Substitutions in a minibinder against an Xre/MbcA/ParS-like antitoxin

The target was the antitoxin Xre/MbcA/ParS-like toxin-binding domain-containing protein from Sphingomonadales.

Target sequence: MTSQRPDLTSRITPRTAPAGLRTFFNIARCWDLSSEQEAAILGAGSRAELERWRELAGKETGSLPLETVLRIGHILVIFRLINTLLGDPARADAWMRKPNSHPLFGGASAIDTLARGRLDDLLALRRYLTIEAGP

Starting minibinder sequence: MTREERRRRDFLRFLARWGLSSSGDLTPAQRRMASAVYDGLSPAERDDPEFVVAEFRALGIEVPPSAYLA

Modelled complex:
Amino acid sequence: MTSQRPDLTSRITPRTAPAGLRTFFNIARCWDLSSEQEAAILGAGSRAELERWRELAGKETGSLPLETVLRIGHILVIFRLINTLLGDPARADAWMRKPNSHPLFGGASAIDTLARGRLDDLLALRRYLTIEAGP
Amino acid sequence: MTREERRRRDFLRFLARWGLSSSGDLTPAQRRMASAVYDGLSPAERDDPEFVVAEFRALGIEVPPSAYLA
């Protein structure tokens, strides 16, 4: 039994957290996320908390809540999976924005589904895309 | 040389520095992911294994140990 699946966010530390946030915000720009959507996806409890994390992204060190670190990791995996599945950046980004009738989305887009702010939706999307990518 | 051409050259040199040359080491999807990491790192961070290896592993890109172990 290989006990170590890459913990995609286990290496985010106070020293590397600003870079991890910058990578997240770069992906957010690819998906054209609003600030409200960014806050919901990162699990920010307030607009002020999101703004503090934007400032943290510009610093040399800083700490993030464990759940936010996990959310960033799931977003990175989701970004990896959709780009692997579709190959073309424009198609991958369009897929994230298009309405989707699959029960996971219920007619909403993947972005709108994630922007509800529930960690369970991040996990469900990651699992869905993992199955679609296959072995 | 244009600014975009220079950035592309520097990005490819960054990949080569970390043992991830364009010739068969990364798929187009992996290259997009590596580009997102590269753009989010400062010049000093791009040379630091703590940042580069951690970010690439998060995206499923394995950095050869020879690139950061003496």

All structures and outcomes described here were computed by a predictive model, and none was measured in a laboratory.

The first mutant changed binder arginine 32 to leucine and was a far poorer predicted binder. From helix 2, the arginine had formed a salt bridge with target Asp93 and a hydrogen bond to Asn83, while lying against Cys30, Phe79 and Pro89. Leucine can supply neither polar interaction, which probably explains why the mutant could not be placed reliably. The starting design remained the incumbent, the best design so far and the parent of the next mutant.

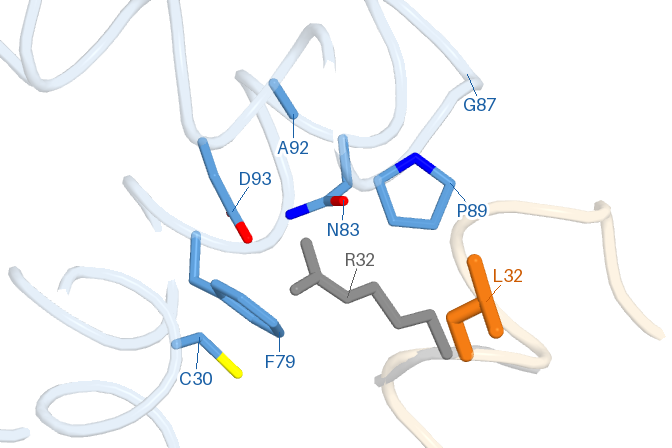
Arginine 32 to leucine, overlaid on the earlier pose, with the old side chain gray, the new one orange and target residues, including Phe79, Asn83 and Asp93, blue. Throughout, dashed lines are the polar contacts of just the one model drawn; the text counts only contacts that most of the models share.

Changing binder phenylalanine 51 to isoleucine greatly improved predicted binding, and this mutant became the incumbent. The ring, on helix 4, had rested against target Arg15, Thr16 and Ala19, which isoleucine only grazed. Binder Glu55 gained contact with target Ala19, while binder Glu50 lost contact with target Thr16. The smaller side chain may have let the helix settle more comfortably.

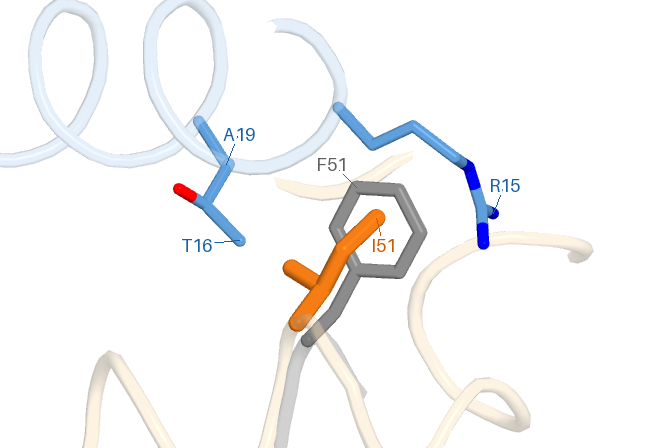
Phenylalanine 51 to isoleucine, beside target Arg15, Thr16 and Ala19.

A mutant combining leucine 41 to phenylalanine with leucine 69 to arginine was much less likely to bind, by the model. Of these binder loop residues, Leu41 had brushed target Ala19 and Arg22, and Leu69 had made no lasting contact. No dependable complex emerged, and the sparse contacts did not reveal which substitution was responsible.

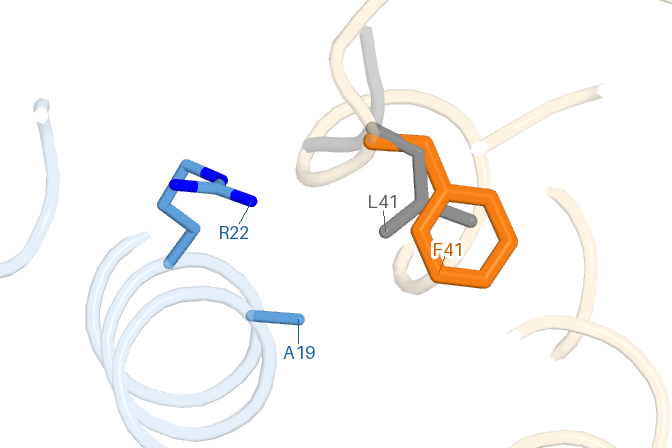
Leucine 41 to phenylalanine, near target Ala19 and Arg22.

Glycine 40 to serine and alanine 58 to glycine, made together, were expected to enhance affinity, and both were carried forward. On binder helix 2, Ser40 kept the backbone hydrogen bond to target Arg22, nestled against Arg22 and Thr23, and added hydrogen bonds to Thr23 and Asn26. Binder Ala36 lost its backbone bond to target Asn26, and binder Met33 reached target Asn83. Position 58, on helix 4, only skimmed the target before and after. Serine's new bonds offered the likelier explanation, but neither substitution was tested alone.

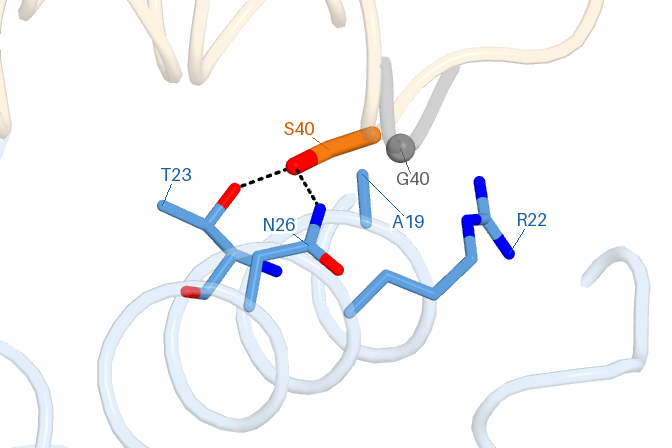
Glycine 40 to serine, among target Arg22, Thr23 and Asn26.

With binder glutamate 62 changed to glutamine, predicted binding was essentially unchanged, and the incumbent stayed. Neither side chain engaged the target consistently from this loop, so the charge apparently mattered little.

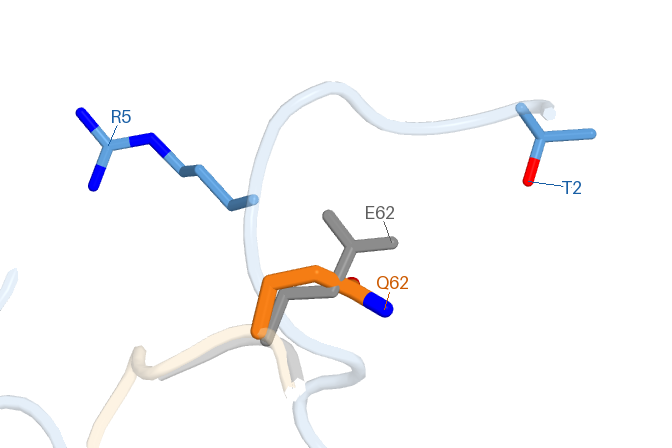
Glutamate 62 to glutamine, with target Thr2 and Arg5.

The substitution of binder aspartate 48 to tryptophan was expected to hurt severely. This loop aspartate had paired with target Arg15, and the mutant had no well-defined binding mode. Loss of the salt bridge, the bulk of the indole or both could have been the cause.

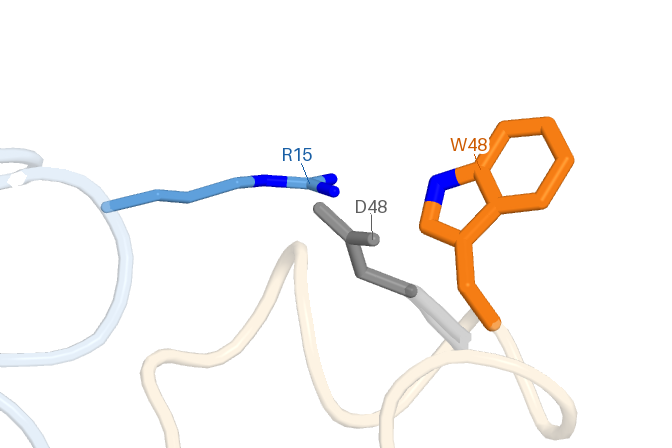
Aspartate 48 to tryptophan, beside target Arg15.

Binder alanine 29 to leucine gave a much poorer predicted binder. The alanine, on helix 2, had sat against target Asn83, whereas the leucine mutant could not be positioned with confidence. There may have been little room beyond a methyl group.

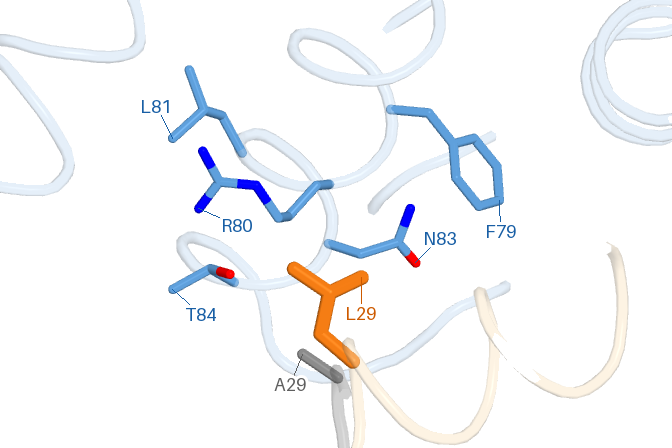
Alanine 29 to leucine, near target Arg80, Asn83 and Thr84.

When alanine 29 to tyrosine was paired with arginine 32 to leucine, predicted binding was sharply reduced. Both original binder residues had contacted target Asn83, and the arginine had also bridged to Asp93. The model found no convincing arrangement for the mutant. Because Leu32 alone had done the same in the starting design, the tyrosine's share was unknown.

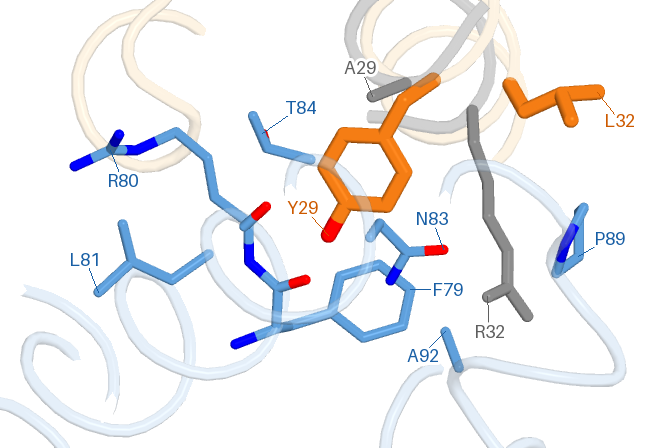
Alanine 29 to tyrosine and arginine 32 to leucine, overlaid on the earlier pose near target Phe79, Asn83 and Pro89.

Changing binder glutamate 55 to isoleucine was expected to reduce affinity. From helix 4, the glutamate had touched target Ala19 and hydrogen-bonded to Thr23 and the backbone of Gly20. Isoleucine lay against Ala19 and Thr23 but could not form those bonds. Binder Ser40 also lost its bond to target Thr23, and binder Met33 its contact with target Asn83. Gains by binder Ala36 and Leu41, at target Asn26 and Ala19 respectively, apparently did not compensate.

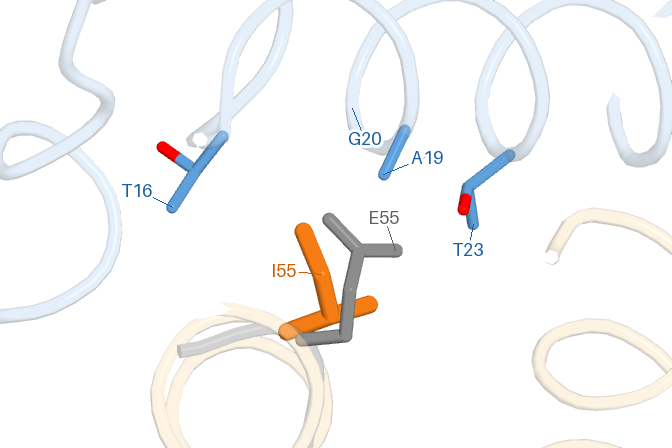
Glutamate 55 to isoleucine, with target Ala19, Gly20 and Thr23.

Glutamate 55 to valine made the design far less likely to bind, by the model. Valine likewise met target Ala19 and Thr23 without the carboxylate's hydrogen bonds, suggesting that this site preferred a polar partner. The changes elsewhere were nearly those seen with isoleucine, so the contacts did not explain the larger penalty.

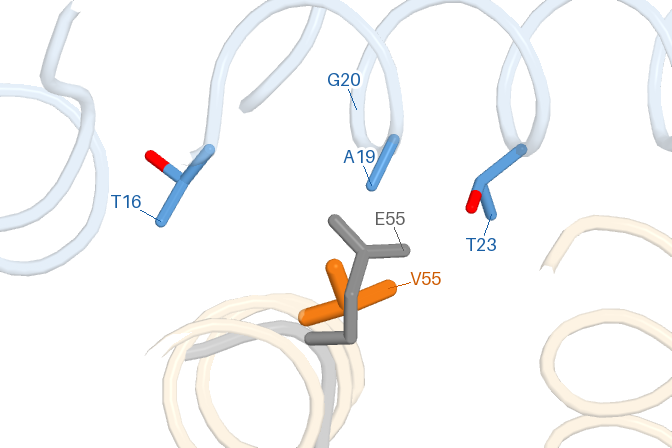
Glutamate 55 to valine, with target Ala19, Gly20 and Thr23.

The mutant taking binder arginine 32 to histidine was a far poorer predicted binder, and its position on the target was uncertain. Histidine is polar but shorter and mostly uncharged, so it probably could not replace arginine's links to target Asn83 and Asp93. Together with the leucine result, this suggested a need for reach and positive charge.

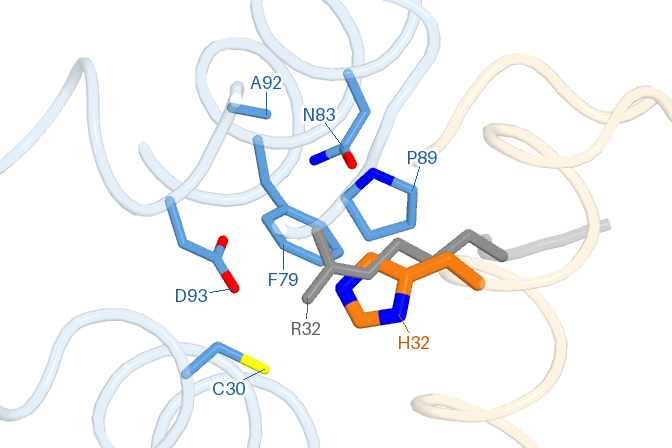
Arginine 32 to histidine, among target Phe79, Asn83, Pro89 and Asp93.

Binder glutamate 50 to tyrosine greatly reduced predicted binding. The helix 4 glutamate had lain along target Arg15 and formed a salt bridge with it. No reliable complex was obtained with tyrosine, perhaps because a neutral ring could not replace that attraction.

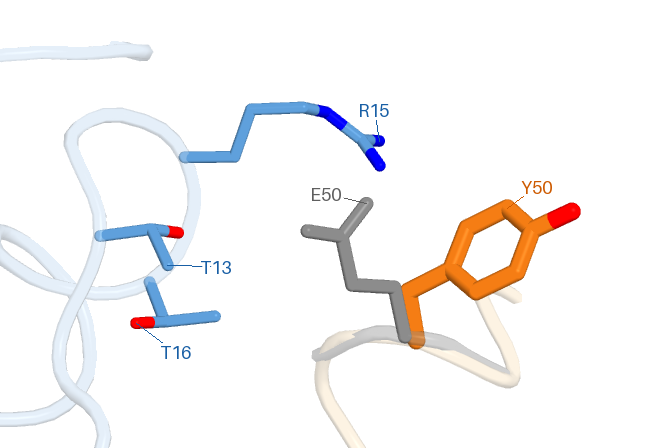
Glutamate 50 to tyrosine, overlaid on the earlier pose beside target Thr13, Arg15 and Thr16.

Converting binder glutamate 45 to glutamine was expected to hurt badly. The glutamate, on helix 3, had formed a salt bridge with target Arg22, and the mutant lacked a settled orientation. Since glutamine retains roughly the same size and can still hydrogen-bond, the charge itself appeared to matter here, unlike at position 62.

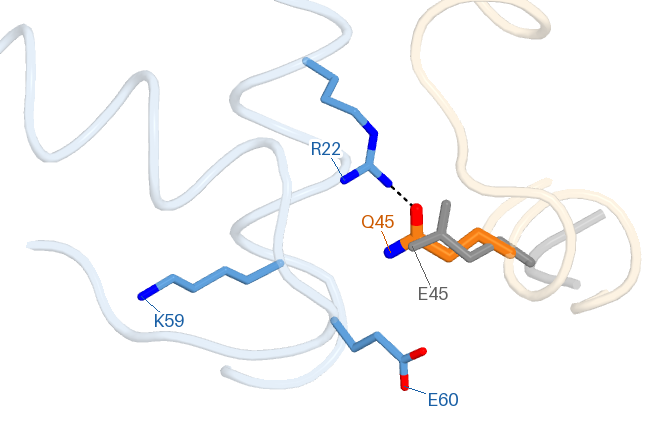
Glutamate 45 to glutamine, near target Arg22, Lys59 and Glu60.

Binder serine 40 to aspartate left the design much less likely to bind, by the model. Serine had fitted closely among target Arg22, Thr23 and Asn26, but aspartate yielded no trustworthy placement despite the nearby arginine. A carboxylate is larger than a hydroxyl, costlier to bury and unable to donate a hydrogen bond, any of which might have counted against it.

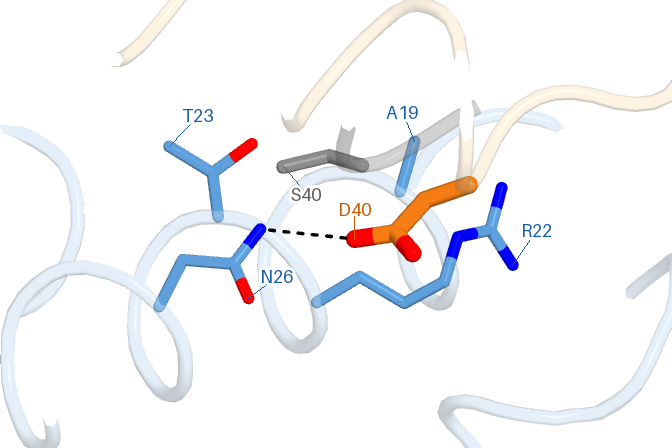
Serine 40 to aspartate, among target Arg22, Thr23 and Asn26.

Serine 40 to tyrosine, together with aspartate 48 to glutamate, was expected to reduce affinity greatly. The model could no longer locate the binder with assurance. Tyrosine may have crowded the serine's site at target Thr23 and Asn26, or the longer acid may have paired less well with Arg15, but the effects were not separated.

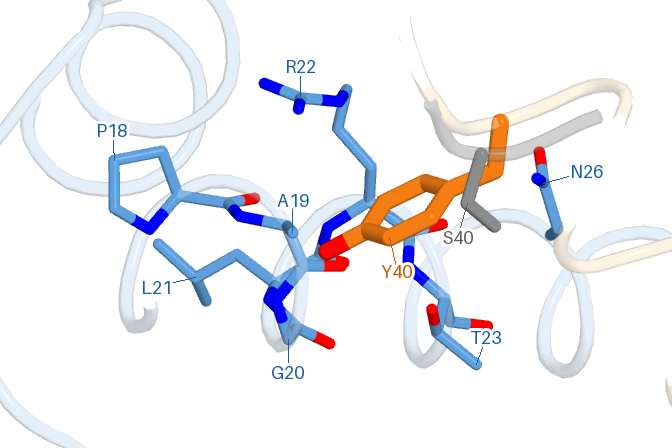
Serine 40 to tyrosine, overlaid on the earlier pose near target Ala19, Arg22, Thr23 and Asn26.

Changing binder alanine 36 to isoleucine produced a better predicted binder, which became the incumbent. On helix 2, alanine had made only glancing contact with target Asn26, whereas isoleucine reached Phe79. The larger hydrocarbon plausibly extended the nonpolar contact that binder Arg32 and Met33 already made with that residue.

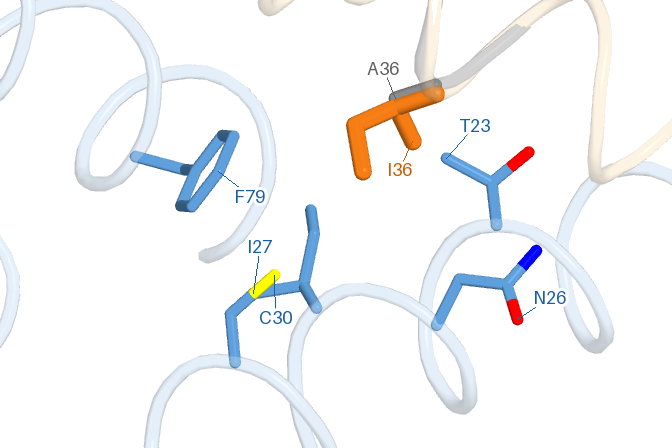
Alanine 36 to isoleucine, with target Asn26, Ile27, Cys30 and Phe79.

Predicted binding was reduced when binder isoleucine 51 was changed to tyrosine. Isoleucine had lightly touched target Arg15 and Ala19, while tyrosine pressed against both and Thr16 and hydrogen-bonded to the Arg15 backbone. Binder Met33, however, lost contact with target Asn83. As with phenylalanine, an aromatic ring here may have added local contact at the expense of the overall fit.

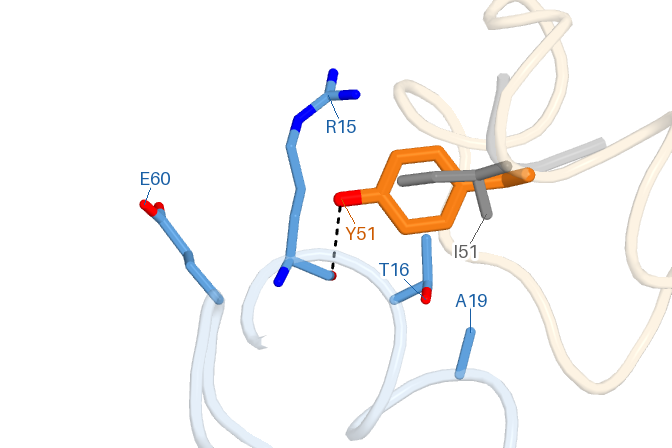
Isoleucine 51 to tyrosine, beside target Arg15, Thr16 and Ala19.

A mutant joining glutamate 50 to histidine with isoleucine 51 to aspartate was a far poorer predicted binder. Binder Asp51 gained a salt bridge to target Arg15, but His50 no longer held that residue, and binder Asp48 lost its own bridge to it. The binder shifted, its Ser40 losing the bond to target Asn26 and its Met33 trading target Asn83 for Leu76. Relocating the acid apparently could not reproduce the original arrangement, although neither substitution was examined alone.

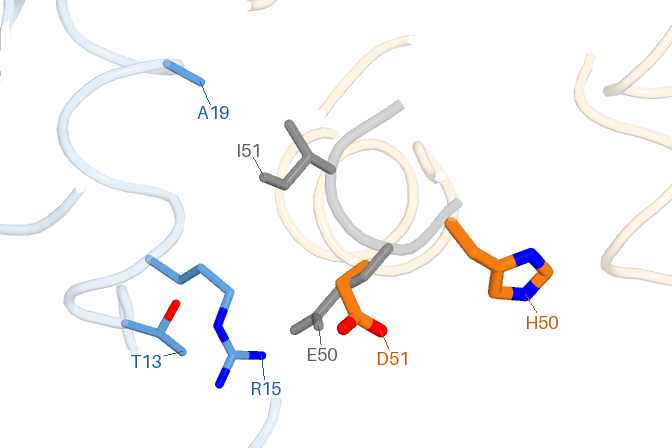
Glutamate 50 to histidine and isoleucine 51 to aspartate, with target Thr13, Arg15 and Ala19.

The best design overall carried phenylalanine 51 to isoleucine, glycine 40 to serine, alanine 58 to glycine and alanine 36 to isoleucine. It was a far better predicted binder than the start, with a confidently modelled interface.

Final sequence: MTREERRRRDFLRFLARWGLSSSGDLTPAQRRMASIVYDSLSPAERDDPEIVVAEFRGLGIEVPPSAYLA

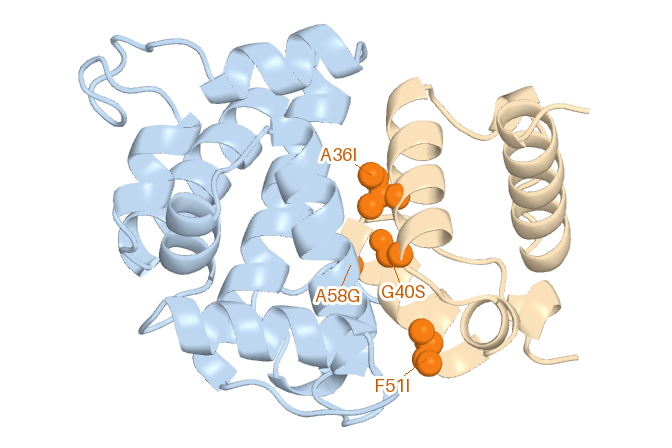
The whole final complex, with the target pale blue, the binder pale orange and side chains that differ from the start as orange spheres.

The predictions favored a binder that met this target's charges with opposite ones: Arg32 for target Asp93, Glu45 for target Arg22, and Asp48 and Glu50 for target Arg15. Around target Thr23 they favored hydrogen-bonding partners, a small serine at binder position 40 (gained together with Gly58) and a glutamate at 55. Nonpolar contact came from binder Met33 and Ile36 on target Phe79 and binder Leu59 on target Leu76, although Met33 and Leu59 were never varied. Size preferences were local, with isoleucine preferred over alanine at 36, alanine over leucine at 29, and isoleucine over aromatic rings at 51. By the model, the changes to avoid were removing a salt-bridging charge, adding bulk at 29, going beyond serine's size at 40, and exchanging the hydrogen bonds at 55 for hydrophobic contact.